# Nanobody variants against a DUF2155 domain-containing protein

This site on a DUF2155 domain-containing protein from Rhodobacterales mixes aromatic and sulfur-containing side chains on strands with loops bearing aliphatic, polar and acidic groups. A binder has to cover the nonpolar surface without leaving polar groups cut off from both water and partners.

Target sequence: MIRAAAVFSLSALIGTAVSAQDYVSADGAMMRGLDKVNGETQDLDIATGGSAIFGDLRVRLGGCRYPADNPSGEAFAFVTIEKVPSQEQVFEGWMMASAPALNALDHPRYDVWALRCKTPAAE

Starting nanobody (VHH): QLQLVESGGGLVQAGGSMRLSCAASRNFSTFTMGWHRQAPGKQRELVAKISSKGTKYADSVKGRFTISRDNTKNTVYLQMNSLKVEDTAVYYCAAFDFRLVALYWGQGTQVTVSS

The two are predicted to dock like this:
Amino acid sequence: MIRAAAVFSLSALIGTAVSAQDYVSADGAMMRGLDKVNGETQDLDIATGGSAIFGDLRVRLGGCRYPADNPSGEAFAFVTIEKVPSQEQVFEGWMMASAPALNALDHPRYDVWALRCKTPAAE
Amino acid sequence: QLQLVESGGGLVQAGGSMRLSCAASRNFSTFTMGWHRQAPGKQRELVAKISSKGTKYADSVKGRFTISRDNTKNTVYLQMNSLKVEDTAVYYCAAFDFRLVALYWGQGTQVTVSS
């Protein structure tokens, strides 16, 4: 009779971190835009609840959260993007600084992604 | 808390085929699932992703790799055909749960393509 299945539950063996991750809400985020037509980039410093213009897009930051014990770790930014002046929404969701392609803006001319949350250590 | 375990990696000759599997500890039907890879000296890059909105592939693997999932087995697959030496990397399974705003990674599986 193998007791190993009872001692080593399926949930514990694979993970490197077993504790819940505490996140801190930041006052803003650094974002980056790329115009794929002319190759130009622009950093966007957006306060939480604020917005910035990039090309014909308004990029709104709803929130940015980062791990309390590793402020440079996985950062999540909630972003809403709309065309100006029509206000047609072209993106809404969480962007992940460490995996930007996994949930990316799908736009023929512009890329916009999160670089990091603003943190007290980075100021 | 989602656990991801990759399997199916190993050594294969160029031109060959290999299928990677990523077993999840619970249902992921609402997640965005992806395969990333990291070659020596390079940054981790997305290879393929699958969600309710469909699939997307890196340009370097289009036509050669296919991502699929079986929700009844809680498993995501990466079928890799016409393998090249440039495909040598550690392959990682990723899952994004938009409800909890959580990103999960597997431990990775080595794929080595020899000429």

All structures and effects on binding are computed by a model, with none measured. Numbering is sequential along each chain and follows no antibody scheme. Each step makes one substitution in the parent sequence, the best design so far.

At the start, binder CDR3 residues F96, V101 and L103 lie against a strand patch formed by target F76, W94 and M96. Binder T32, L46 and K49 meet the target loop carrying A101 and L102, with K49 hydrogen bonding to the backbone of both.

## The strand patch and neighboring loop

With F96I in CDR3, predicted binding is reduced. The phenylalanine rests on target F76 and M96, whereas the isoleucine variant cannot be placed reliably. A shorter, branched side chain may be a poor substitute for the flat ring, and F96 stays.

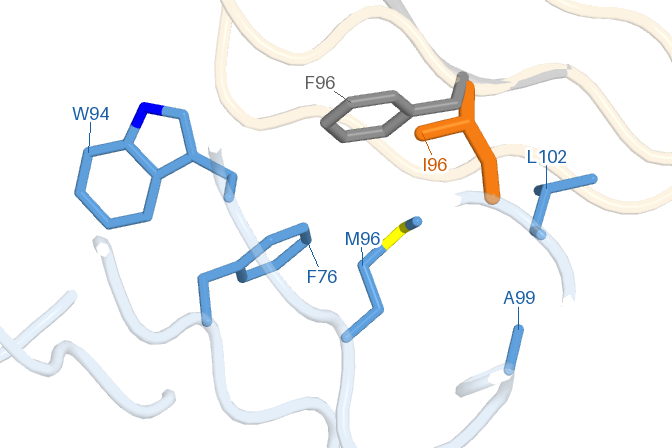
F96I overlaid on the parent's pose near target F76, W94 and M96, with the old side chain gray, the new one orange and target residues blue. In every panel, a dashed line is a polar contact in that particular model; some don't hold up in repeat predictions, and the text doesn't count them.

M33V in CDR1 gives a far better predicted binder and becomes the parent sequence. The methionine has no consistent target contact, the valine only grazes target L102, and binder K49 loses its hydrogen bond to target A101. These contacts do not explain so large a gain, though valine may help shape CDR1.

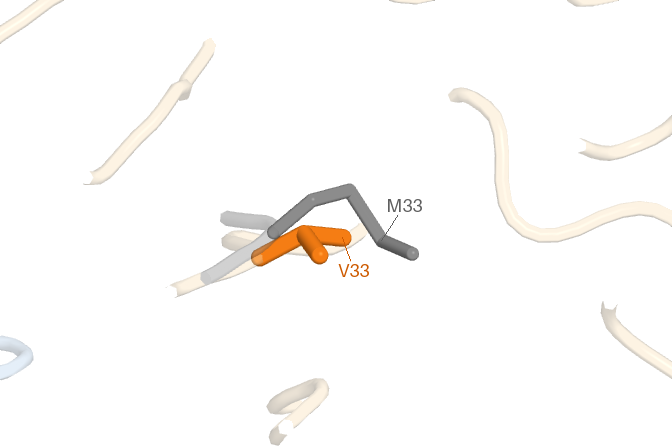
M33V, with no target residue near enough to be drawn.

F96Y in CDR3 reduces predicted binding and is set aside. In the parent, the ring now contacts target F76, W94 and M96. Tyrosine keeps target M96 but trades the two aromatics for loop residues L102 and N103, suggesting that its hydroxyl shifts the ring off the patch. The bond from binder K49 to target A101 returns without making up the loss.

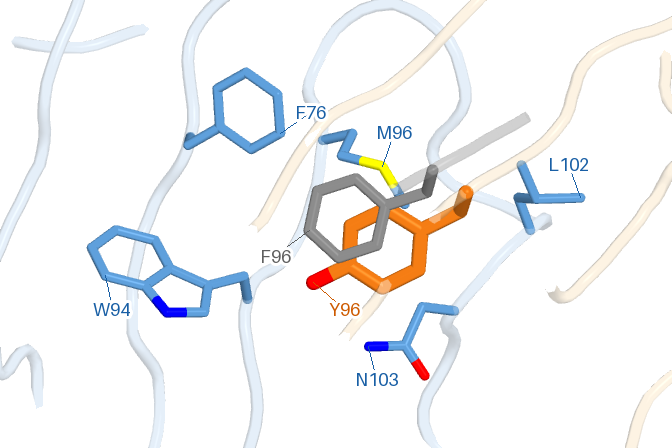
F96Y with target F76, W94, M96, L102 and N103.

The CDR3 variant L103F is a much poorer predicted binder. Leucine sits against target F76 and M96, while phenylalanine yields no dependable model of the complex. The space may be too tight for a rigid ring, and the parent keeps its leucine.

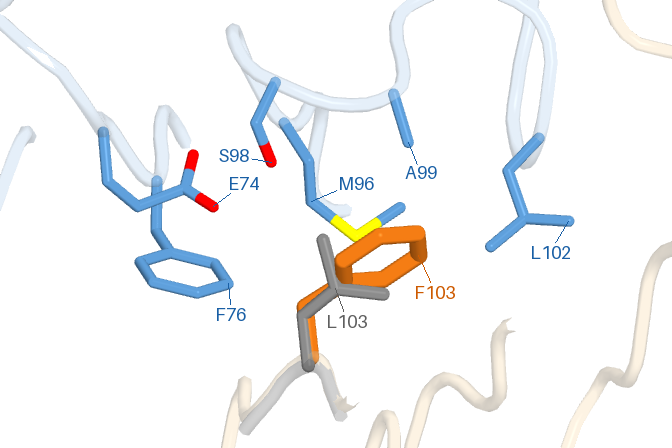
L103F overlaid on the parent's pose, with target residues including F76, M96 and A99.

## CDR3 around target W94 and R65

Predicted binding is improved by F98E in CDR3, which is carried forward. The phenylalanine makes no lasting contact, and the glutamate just brushes target W94. Direct contacts explain little here, but a charged group may suit a largely exposed position better than a hydrophobic ring.

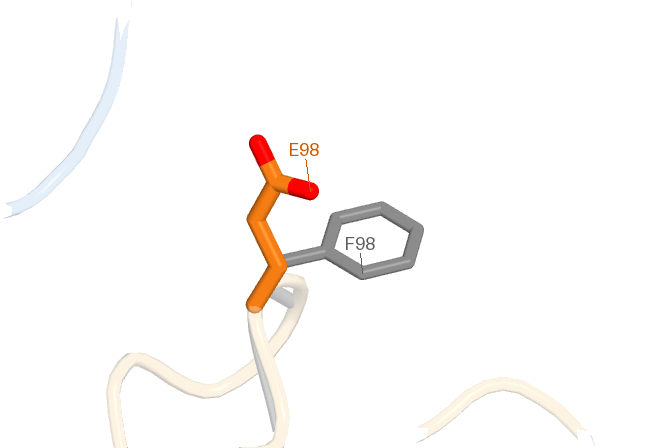
F98E, with no target residue close enough to show.

L100R, also in CDR3, leaves predicted binding essentially unchanged and is not kept. The leucine's backbone hydrogen bonds to target R65, while the arginine has no regular partner. That bond appears to contribute little.

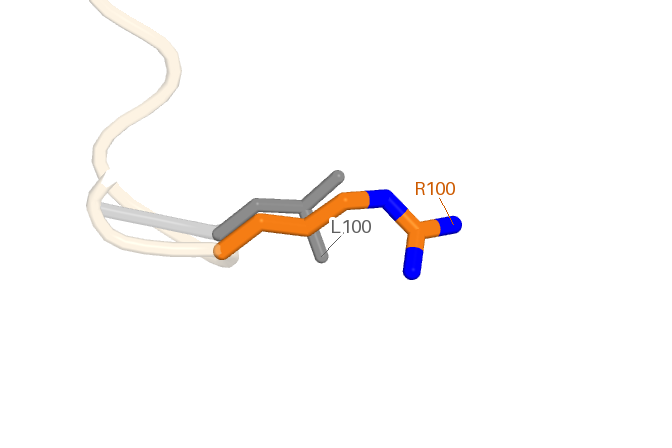
L100R, with no target residue within drawing range.

F96W in CDR3 makes a poorer predicted binder, so the parent sequence stands. Tryptophan touches target F76, W94 and M96 just as phenylalanine does, and binder K49 regains its bond to target A101. The contacts leave the loss unexplained, although the larger ring may fit less comfortably.

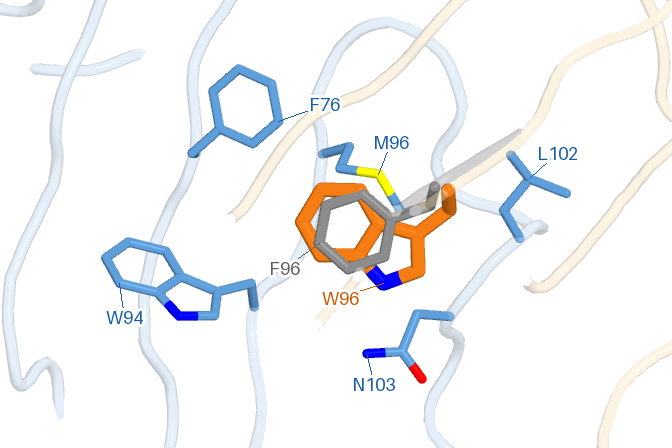
F96W with target F76, W94, M96, L102 and N103.

With V101F in CDR3, predicted binding is sharply reduced, and valine is retained. Valine lies against target R65, F76 and W94. Phenylalanine keeps these and adds both packing and a backbone hydrogen bond with target Y23. Binder E98 also settles against target W94, and binder L103 against target A99. The extra contacts may reflect a strained rearrangement around the ring, so more contact need not mean a better fit.

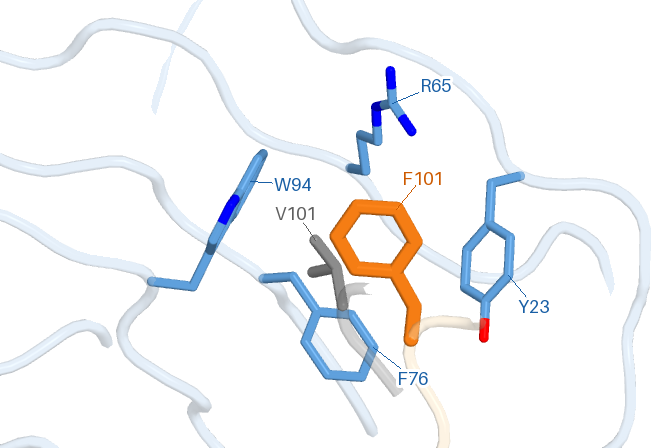
V101F with target Y23, R65, F76 and W94.

## CDR1 and CDR2 along the target loop

T32I in CDR1 improves predicted binding and joins the parent sequence. Threonine contacts target L102 alone, whereas isoleucine also reaches N103. Replacing a hydroxyl with more hydrocarbon plausibly covers the target leucine better. The bond from binder K49 to target A101 returns too, but it has also appeared in poorer variants and is unlikely to be the whole reason.

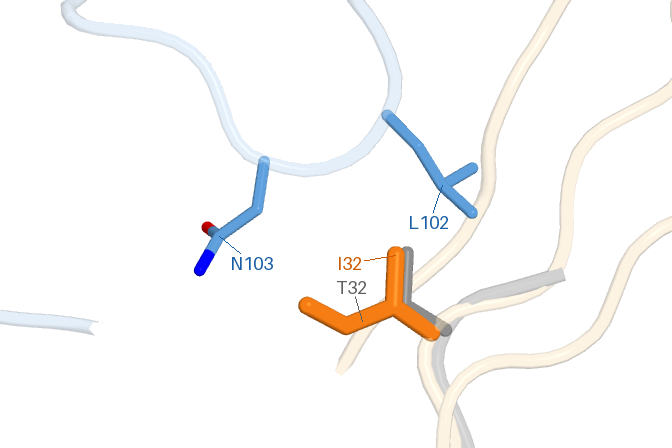
T32I with target L102 and N103.

Predicted binding is about the same after K56R in CDR2, and lysine stays. Both residues form a salt bridge with target D106, so either positive group seems to serve.

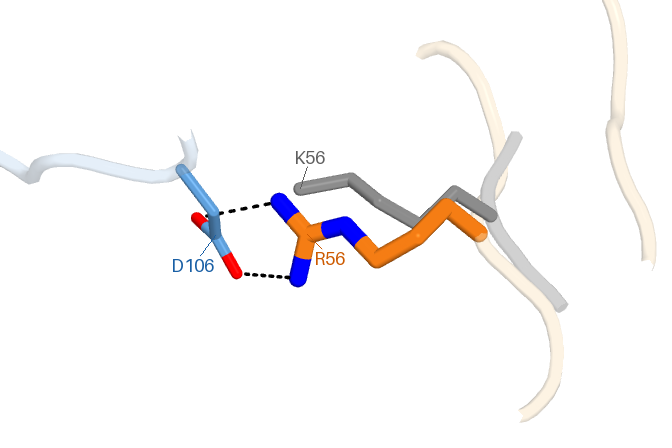
K56R with target D106.

## CDR3 over the strands and their rim

The CDR3 substitution V101Q greatly reduces predicted binding and is dropped. Glutamine still meets target F76 and W94, and it replaces valine's packing against target R65 with a hydrogen bond. Binder E98 gains another to target N103. These bonds probably fail to repay the cost of putting an amide against aromatic surface. Together with V101F, this suggests a place for a small nonpolar residue.

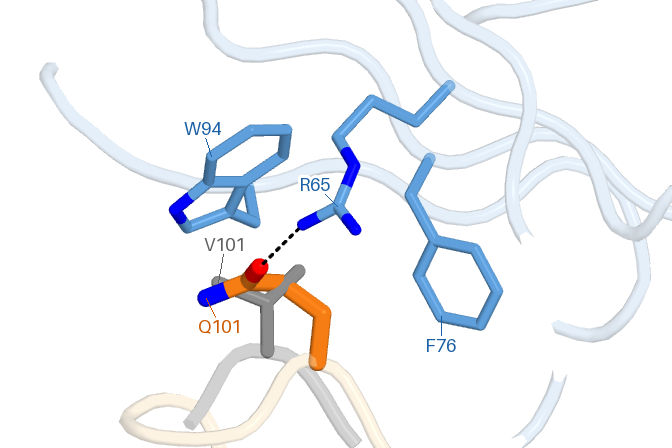
V101Q with target R65, F76 and W94.

L103W in CDR3 is a far poorer predicted binder and is not adopted. Where leucine fits against target F76 and M96, tryptophan leaves the nanobody's placement uncertain. As with L103F, excess bulk is a likely cause.

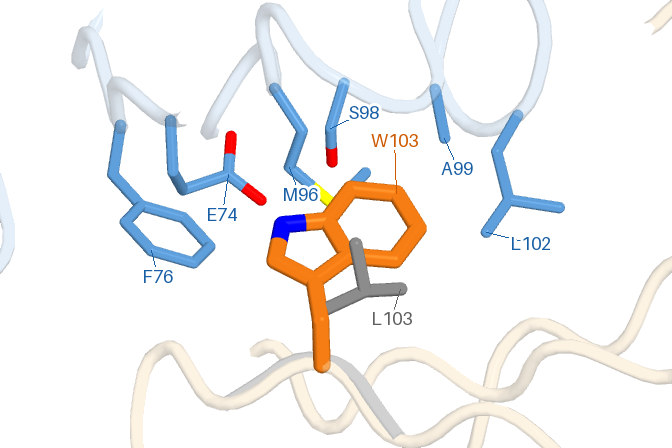
L103W overlaid on the parent's pose, with target residues including F76, M96 and A99.

L100M in CDR3 has little effect on predicted binding, so leucine remains. In the current parent it has no persistent target contact, and methionine only skims target R65. Like L100R, this points to a tolerant position on the rim.

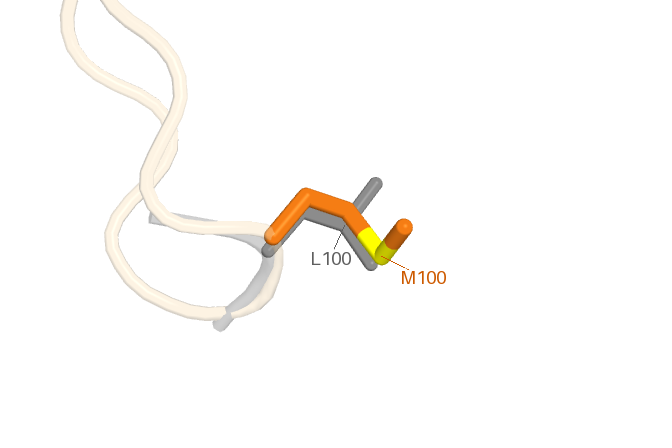
L100M, with no target residue near enough to appear.

With A102K in CDR3, predicted binding is practically unchanged, and alanine is kept. Alanine has no stable partner, and lysine makes only glancing contact with target Q21. This side chain probably faces away from the patch that its two neighbors cover.

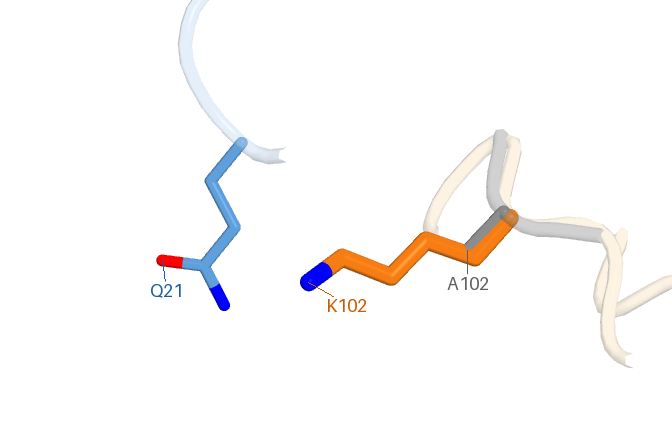
A102K with target Q21.

## Packing at target L102 and M96

I32L in CDR1 gives a comparable predicted binder, and the parent sequence keeps isoleucine. Both isomers lie against target L102 and N103, suggesting that nonpolar bulk matters more here than where the chain branches.

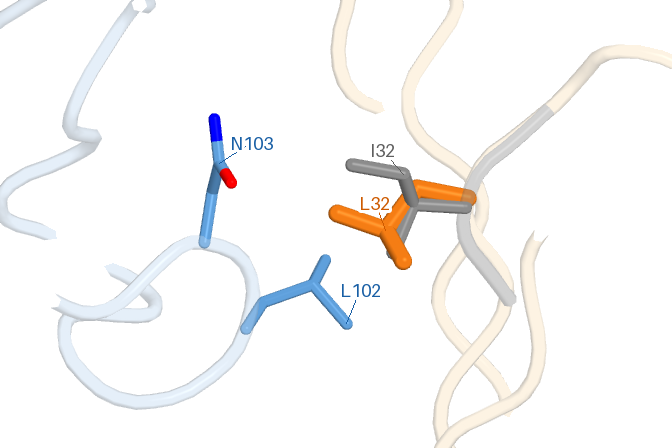
I32L with target L102 and N103.

F96M in CDR3 strongly reduces predicted binding and is not carried forward. The binder's methionine still reaches target W94 and M96 but loses F76. A flexible chain apparently cannot span the patch as the phenyl ring does.

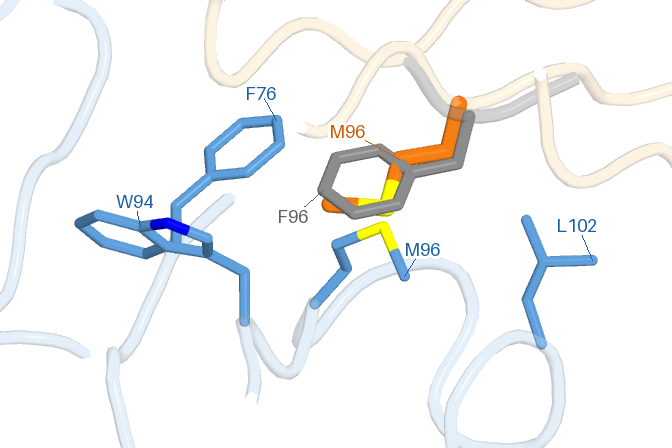
F96M with target F76, W94, M96 and L102.

## The whole interface

The best design in the series carries T32I, M33V and F98E. It is a far better predicted binder than the start, and its interface is modelled with confidence.

Final sequence: QLQLVESGGGLVQAGGSMRLSCAASRNFSTFIVGWHRQAPGKQRELVAKISSKGTKYADSVKGRFTISRDNTKNTVYLQMNSLKVEDTAVYYCAAFDERLVALYWGQGTQVTVSS

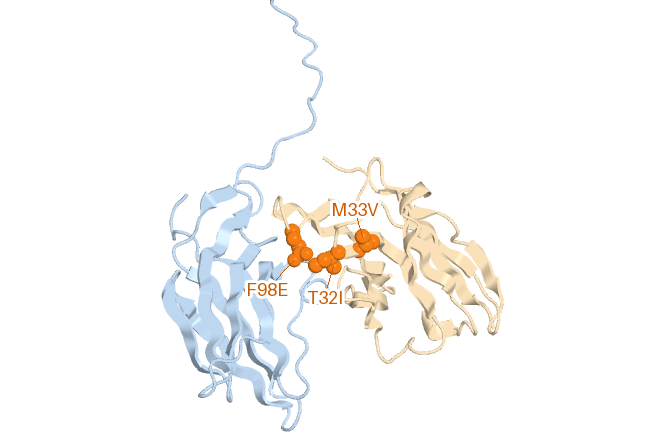
The final complex, with the target pale blue, the binder pale orange and side chains that differ from the start as orange spheres.

The predictions favor a closely fitted nonpolar CDR3 surface over target F76, W94 and M96. On the binder, that means phenylalanine at 96, a compact valine at 101 and leucine at 103. They disfavor aromatic rings at 101 or 103, an amide at 101, and every replacement tried at 96, even when new contacts appear.

Along the target loop, they favor isoleucine or leucine at binder position 32, and accept lysine or arginine at 56 opposite target D106. Binder K49 bonds to that loop's backbone, while framework L46 and W105 rest on target A101 and A99 respectively, though none of the three is varied here. Among binder positions with little direct contact, valine is strongly preferred to methionine at 33, glutamate is preferred to phenylalanine at 98, and 100 and 102 tolerate the substitutions tried.